Substitutions in an antibody Fv against a DUF7660 domain-containing protein

The target was a DUF7660 domain-containing protein from Pseudomonadota: MSFERVRDIQTKEDLADFVGEFREGLVLNPNDWENPDLERFLAAMEAWIRSIDMYAKNSGDNEVISPSWSTFAKILCASKVYE

The starting Fv, numbered sequentially along each chain, was: VH: EVQLQQSGPELVQPGASVKISCKTSGYTGKFYVIHWVKQSHGKSLEWIGGIFVSDGKTSYKQSFKDKATLTVDKSSSTAYMELNSLTSEDSAVYYCATLGLAYWGQGTLVTVSA VL: DILLTQSPAILSVSPGERVSFSCRASQSTSLALHWFQQRINGSPRLLIEYTSILASGIPSRFSGSGSGTDFTLTINSVESEDIADYYCQQGERSTYTFGSGTKLEIK

Folding the sequences together gives this model.
Amino acid sequence: MSFERVRDIQTKEDLADFVGEFREGLVLNPNDWENPDLERFLAAMEAWIRSIDMYAKNSGDNEVISPSWSTFAKILCASKVYE
Amino acid sequence: EVQLQQSGPELVQPGASVKISCKTSGYTGKFYVIHWVKQSHGKSLEWIGGIFVSDGKTSYKQSFKDKATLTVDKSSSTAYMELNSLTSEDSAVYYCATLGLAYWGQGTLVTVSA
Amino acid sequence: DILLTQSPAILSVSPGERVSFSCRASQSTSLALHWFQQRINGSPRLLIEYTSILASGIPSRFSGSGSGTDFTLTINSVESEDIADYYCQQGERSTYTFGSGTKLEIK
Repeated sequence: MSFERVRDIQTKEDLADFVGEFREGLVLNPNDWENPDLERFLAAMEAWIRSIDMYAKNSGDNEVISPSWSTFAKILCASKVYE
Repeated sequence: EVQLQQSGPELVQPGASVKISCKTSGYTGKFYVIHWVKQSHGKSLEWIGGIFVSDGKTSYKQSFKDKATLTVDKSSSTAYMELNSLTSEDSAVYYCATLGLAYWGQGTLVTVSA
Repeated sequence: DILLTQSPAILSVSPGERVSFSCRASQSTSLALHWFQQRINGSPRLLIEYTSILASGIPSRFSGSGSGTDFTLTINSVESEDIADYYCQQGERSTYTFGSGTKLEIK
């Protein structure tokens, strides 16, 4: 999966704008979501976070192992689709 | 403060197309949806569709999928709606709105003359 | 799609009176129901978001409540500037839906 769209999020304001758009995506394009309900979304989030070191190694994206607004946005994007 | 400025009124013939613009100013973020809404004279508001400015993804109400086409030019912060194959039923005021539906343009009157 | 039915179509009240606008959904829905004001020849203006949250710049005489299928917009003491049409709006399952509207008239 690609996180190019959220890579540049550096502020809480940018993150809030992204979350707003992300929420509208659930309303307007629900069929794009593998995990559209809260329980499944949180389960996918937990699973992805527990495996994030393996993702970093396989993708070369080492920024995800450090806390940042961009990392949080990537976790949200992964939670939408991760199975 | 966020402002949406729409193009001016259009008088068009049946069967023609029209393209309405909506320019966003006073907002520097990149994650927003431009919504389009139809209001026929004396009637309620009807959502047409939306375009996600960050990636150009669109969503349409089913009844407008063959009527409206939404595009965006990110460099000018301008969204567009094209209405095709116009009939008198398309005569309405068309609004754009963003940040949910918190900010609205002034509306664009489209009149399809017989 | 969820249908939003507003009643009555017209409310006629005197200045200073309390008025309530009803919005009924055809199915039980989330609290993501919003209210808009539209003055004659004006654009819609957001009043209330998420059933009860007052939008920025909106006077405190406006309030919202409800859940399930029944939602209410209230103006505690009507002013002449409140002459407008009022719409409820719901976004759920691939579309945004607006109610039929209620016109407020001031005697």

Every structure and every effect on binding described here was computed rather than measured.

The first step was heavy F31->Y in CDR-H1, where the phenylalanine lay against target R5, I9, D17, F18 and E21. Predicted affinity was higher, and this became the baseline. The tyrosine kept those contacts and added a hydrogen bond to the backbone of target R5, so the gain probably came from anchoring a ring that already fitted.

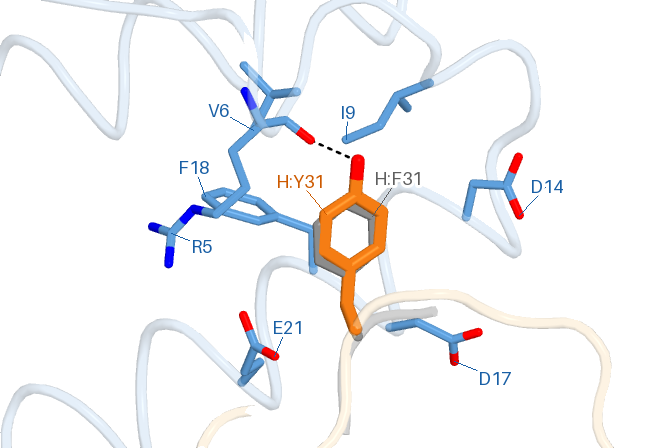
Heavy F31->Y, with the old side chain in gray, the new one in orange and target residues, including R5, I9, D17, F18 and E21, in blue. Only one of the repeated predictions is pictured each time, with dashes for its possible hydrogen bonds; the text counts only contacts that most of the models share.

Next came heavy T58->I, at a CDR-H2 position that only grazed target N29. Predicted affinity was essentially unchanged, and the baseline stood. Isoleucine was just as peripheral as threonine.

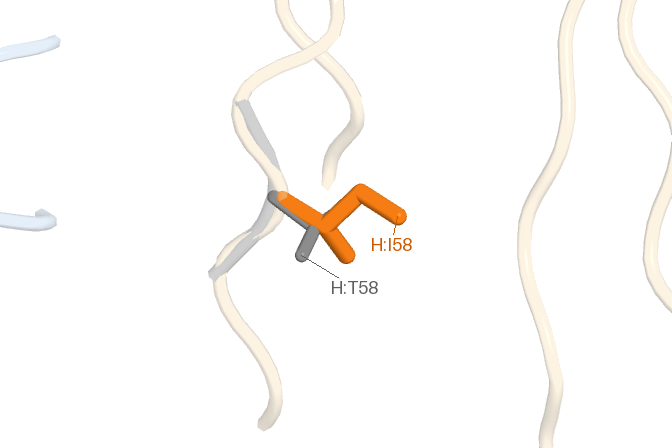
Heavy T58->I, with no target residue near enough to be drawn.

Light G91->Y replaced a CDR-L3 glycine that had scarcely reached target V27. The result was a predicted loss, so glycine stayed. The tyrosine did settle against V27, which leaves the loss unexplained by the contacts.

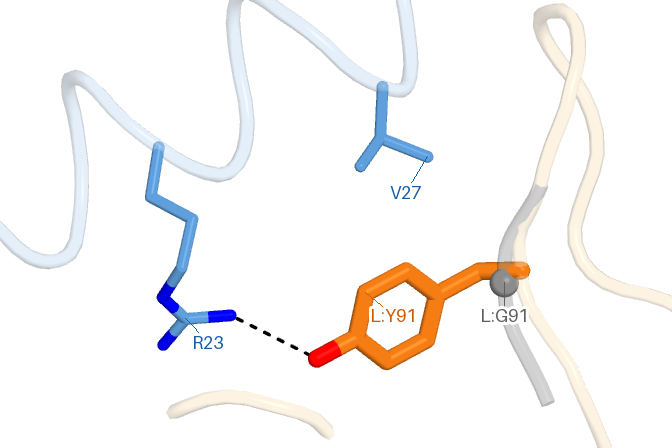
Light G91->Y beside target R23 and V27.

In CDR-H3, heavy L99->K changed a leucine that had no consistent contact with the target. This brought a predicted gain and was carried forward. The lysine formed a salt bridge with target D17, and the backbone of neighbouring heavy G100 acquired a hydrogen bond to target E24. A long, positive side chain presumably suited this acidic helical face better than a hydrophobic one.

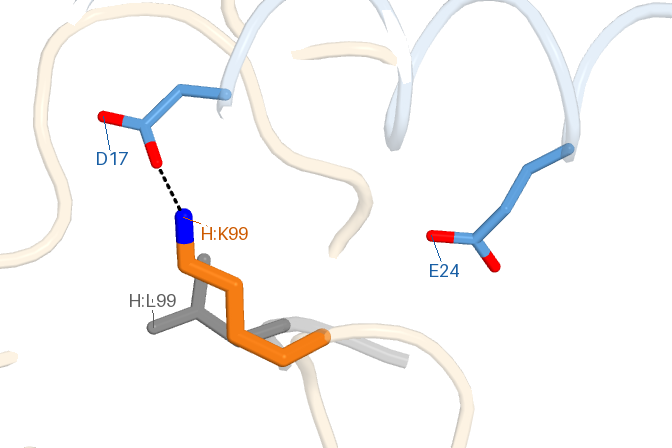
Heavy L99->K with target D17 and E24.

The following step paired heavy F52->H with heavy S54->D in CDR-H2. The phenylalanine had covered target E21, E24, G25 and L28, while the serine touched target R5 and hydrogen-bonded to E21 through both side chain and backbone. Predicted affinity was lower, and neither substitution was kept. The histidine hydrogen-bonded to E21 but gave up the rest of the patch, and the aspartate made a salt bridge with R5 but lost the bonds to E21. The new polar contacts apparently did not repay what was lost, though the cost could not be assigned to either change alone.

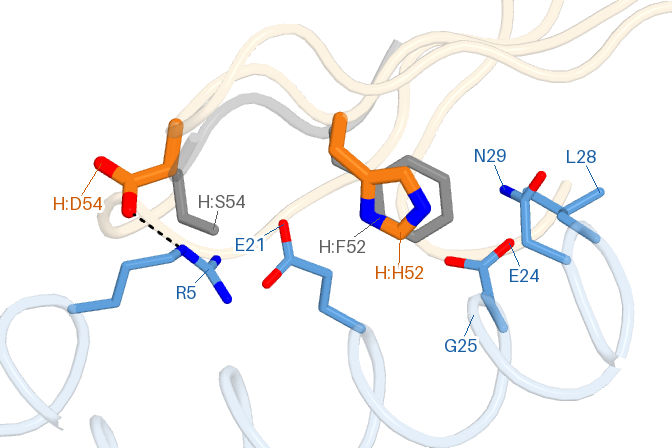
Heavy F52->H and S54->D among target R5, E21, E24, G25 and L28.

Heavy S59->V altered a CDR-H2 serine that rested on target L28 and hydrogen-bonded to its backbone. Predicted affinity held about level, and serine was retained. Valine still touched L28 without the hydrogen bond, so nonpolar contact may have made up the difference.

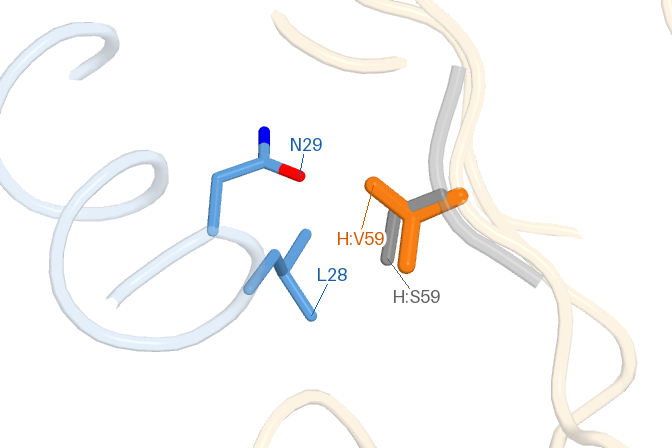
Heavy S59->V near target L28 and N29.

Heavy V33->A and heavy S54->V were then made together. The CDR-H1 valine had leaned on target E24, and the serine had engaged target R5 and E21. A large predicted loss followed, and the pair was discarded. Alanine hardly reached E24, and the new valine touched R5 but made no hydrogen bonds to E21. Heavy D55 also left R5, while heavy K30 gained a salt bridge with target D8. Looser packing at E24, the lost bonds to E21, or both could have been responsible.

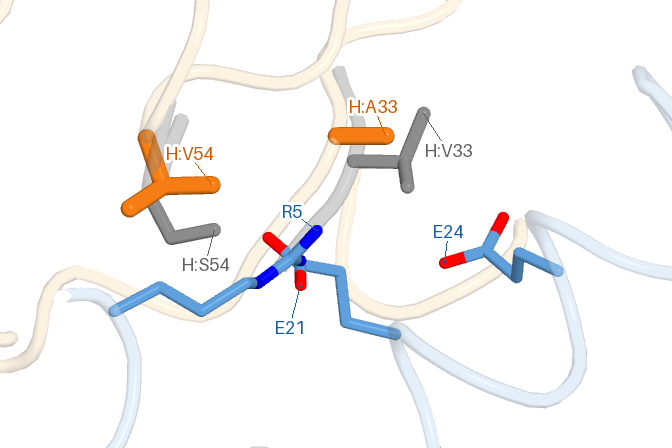
Heavy V33->A and S54->V with target R5, E21 and E24.

Heavy F52->N changed only the ring that spanned target E21, E24, G25 and L28. Predicted affinity was much lower, and phenylalanine stayed. Asparagine retained just the contact with E21, and heavy S54 slipped off target R5. A glycine such as target G25 leaves a shallow hollow on a helix, and a broad nonpolar ring probably covered it and the nearby L28 in a way that neither asparagine nor the earlier histidine could.

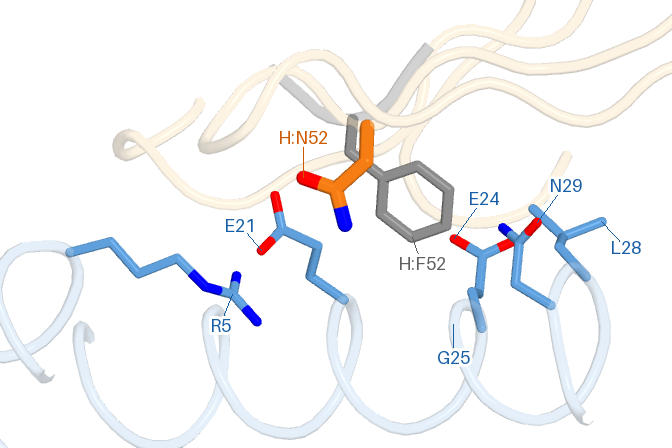
Heavy F52->N facing target E21, E24, G25 and L28.

Heavy K99->Y replaced the lysine that formed the salt bridge with target D17. There was no clear predicted gain or loss, so the baseline kept lysine. Tyrosine lay against D17 and hydrogen-bonded to it, while elsewhere heavy K30 paired with target D8 and heavy D55 lost contact with target R5. This suggested that reaching D17 with a polar group mattered more than the charge itself.

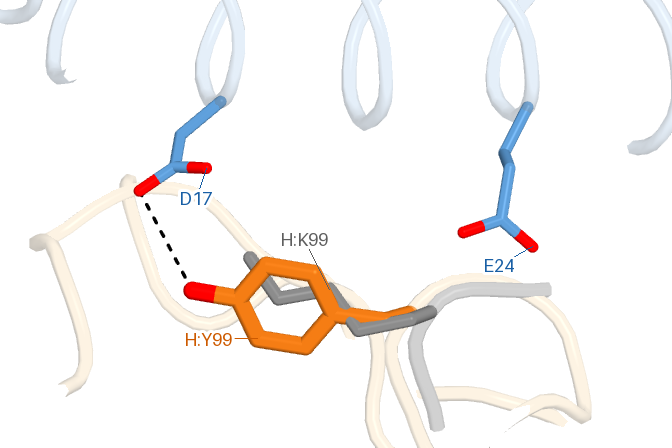
Heavy K99->Y with target D17 and E24.

In CDR-H1, heavy H35->F exchanged a histidine that hydrogen-bonded to target E24. The predicted loss was large, and the substitution was dropped. Phenylalanine touched target E24 and L28 but could not supply the hydrogen bond. Heavy S54 also lost its backbone bond to target E21, although heavy Y27 came against target D17. The likely cost was placing a nonpolar ring beside a carboxylate that needed a polar partner.

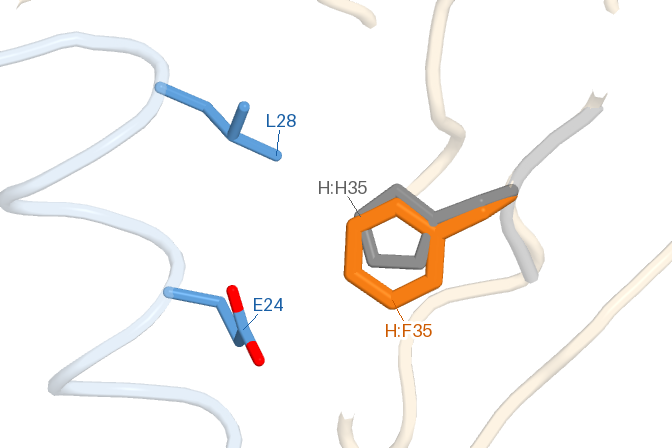
Heavy H35->F beside target E24 and L28.

Light G91->R returned to the glycine at the fringe of target V27. Predicted affinity was about the same, leaving the baseline in place. The arginine sat near the like charge of target R23, and heavy G100 lost its backbone bond to target E24. The contacts did not show why this was tolerated when tyrosine was not.

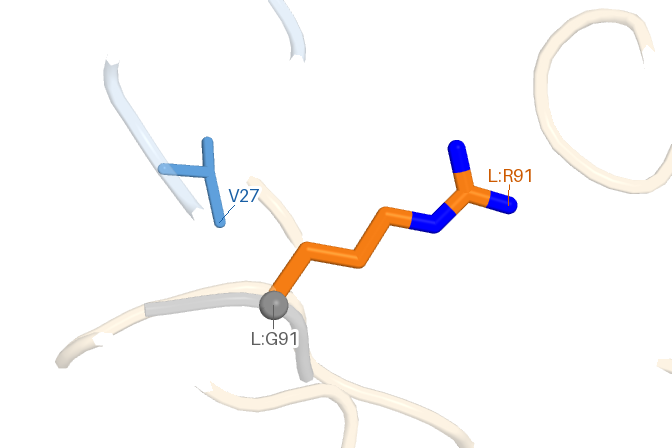
Light G91->R near target V27.

The next step combined heavy G100->R in CDR-H3 with light L31->D in CDR-L1. The glycine had bonded to target E24 through its backbone, and the leucine had no lasting target contact. Predicted affinity was higher, and both substitutions entered the baseline. The arginine stretched along target G20, R23 and E24, with a hydrogen bond to the G20 backbone and a salt bridge to E24, despite the nearby positive charge of R23. Heavy V53 gained a backbone bond to target E21, and heavy S54 lost its packing against target R5. Since light D31 stayed clear of the target, the arginine was the likelier source of the gain, but neither was tested alone.

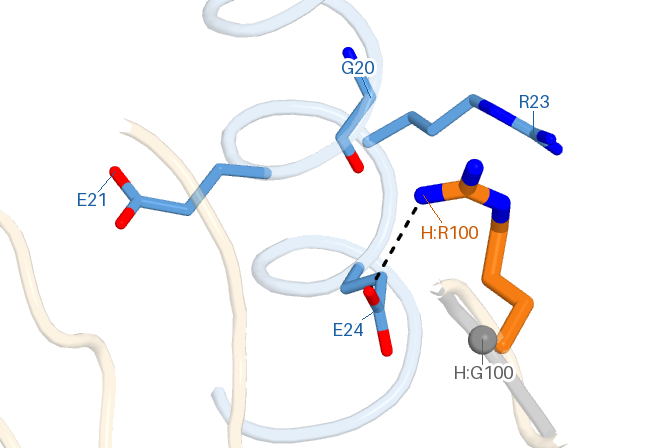
Heavy G100->R with target G20, E21, R23 and E24.

Heavy Y27->F removed the hydroxyl from a CDR-H1 tyrosine that had bonded to target D17 in the starting design but had no stable contact in this baseline. Predicted affinity hardly moved, and tyrosine was kept. Phenylalanine was equally disengaged, suggesting that the position now contributed little.

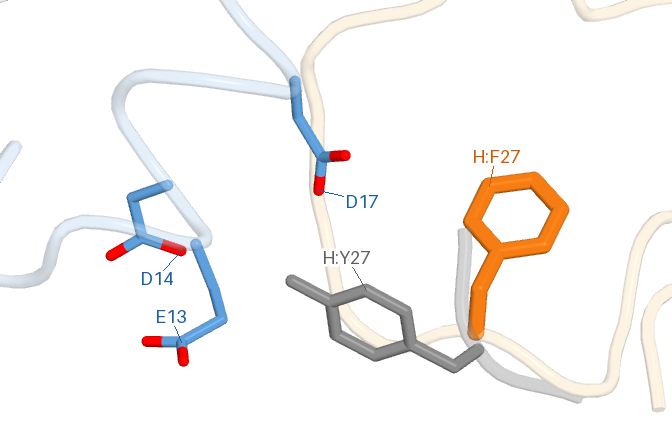
Heavy Y27->F with target E13, D14 and D17.

Heavy S54->G was then paired with light G91->A. In this baseline the serine hydrogen-bonded to target R5 and E21, while the light-chain glycine merely brushed target V27. The pair gave a predicted loss and was set aside. Heavy G54 made none of the serine's hydrogen bonds, and heavy V53 lost its backbone bond to E21, whereas light A91 remained marginal. That pointed to the missing serine, without isolating it.

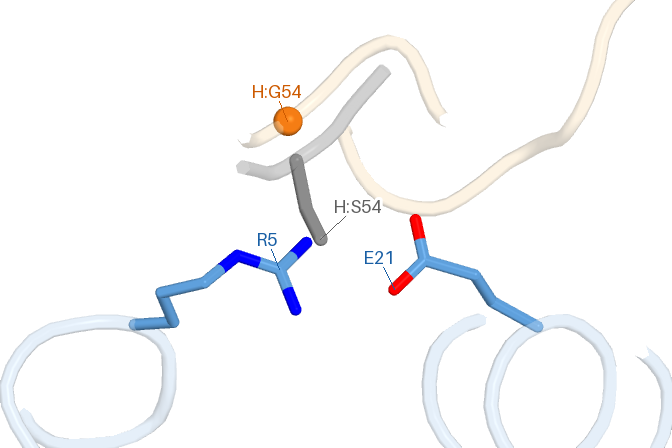
Heavy S54->G beside target R5 and E21.

Another step joined heavy F52->H to heavy V53->E, changing the ring over target E21, E24, G25 and L28 and the valine whose backbone bonded to E21. Predicted affinity came out lower, and the baseline stood. The glutamate preserved that backbone bond, but histidine again reached only E21, and heavy Y32 lost its own backbone bond to E21. The shrunken contact matched the other replacements of heavy F52, although adding a negative charge near an acidic surface may also have hurt.

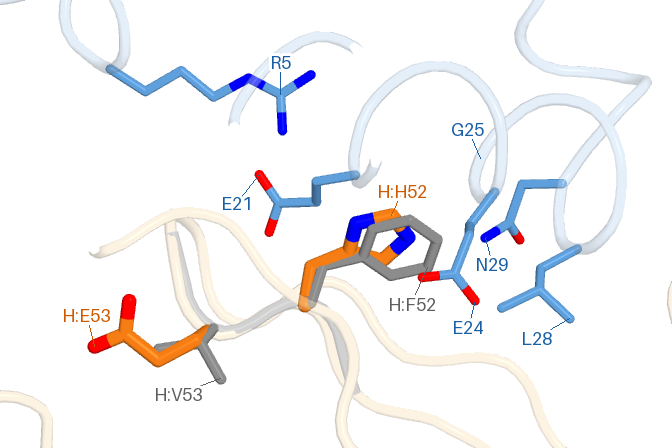
Heavy F52->H and V53->E among target R5, E21, E24, G25 and L28.

Light G91->P put a rigid residue in place of the flexible glycine bordering target V27. The predicted effect was neutral, and it was not adopted. Proline made little contact with V27, and light Y96 lost its packing there at no evident net cost.

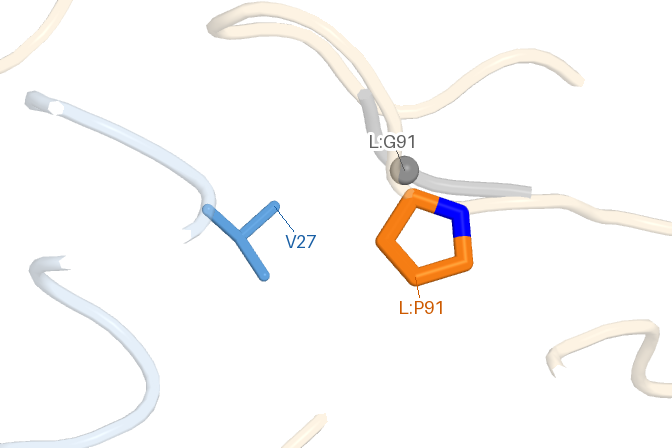
Light G91->P near target V27.

Heavy S59->F replaced the serine that touched target L28 and bonded to its backbone. This produced a predicted loss, so serine remained. The ring lay against target L28 and N29 without the hydrogen bond. Heavy V53 and S54 lost their backbone bonds to target E21, though S54 regained its packing against target R5. Because valine had been tolerated here, the likelier problem was a bulky ring disturbing the seating of CDR-H2.

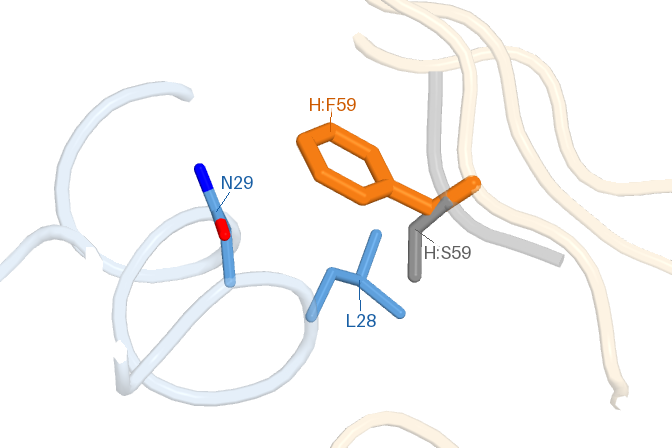
Heavy S59->F with target L28 and N29.

The best design overall carried heavy F31->Y, L99->K and G100->R together with light L31->D. Its predicted affinity was much higher than that of the starting Fv, and its interface was modelled with confidence.

Its sequence was: VH: EVQLQQSGPELVQPGASVKISCKTSGYTGKYYVIHWVKQSHGKSLEWIGGIFVSDGKTSYKQSFKDKATLTVDKSSSTAYMELNSLTSEDSAVYYCATKRLAYWGQGTLVTVSA VL: DILLTQSPAILSVSPGERVSFSCRASQSTSDALHWFQQRINGSPRLLIEYTSILASGIPSRFSGSGSGTDFTLTINSVESEDIADYYCQQGERSTYTFGSGTKLEIK

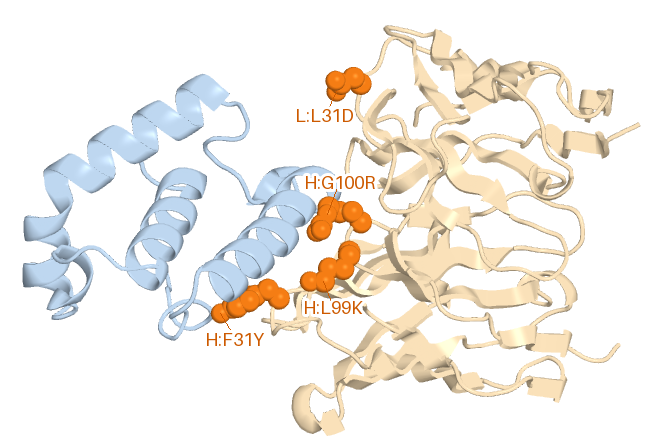
The final complex, with the target in pale blue, the Fv in pale orange and the side chains that differ from the start as orange spheres.

Taken together, the predictions favored a binder that met the target's acidic D17, E21 and E24 with hydrogen-bond donors and positive charges, and covered the adjoining surface with aromatic rings. That meant tyrosine at heavy 31, over target I9 and F18 and bonded to the R5 backbone, and phenylalanine at heavy 52, across target G25 and L28. Target D17 was served about equally by lysine or tyrosine at heavy 99. Target E24 was best met by histidine at heavy 35 and, on the evidence of paired substitutions only, by arginine at heavy 100 and valine at heavy 33. Similar paired evidence supported serine at heavy 54, between target R5 and E21. Light Y50, S94 and Y96 extended the modelled interface along target R23, E24, V27 and L28, but were never varied.

The predictions argued against a smaller polar residue at heavy 52, a nonpolar ring at heavy 35, and a bulky aromatic at heavy 59 or light 91. They also disfavored changes that broke the backbone hydrogen bonds to target E21, and showed little to be gained from the substitutions tried at peripheral heavy 27 and 58.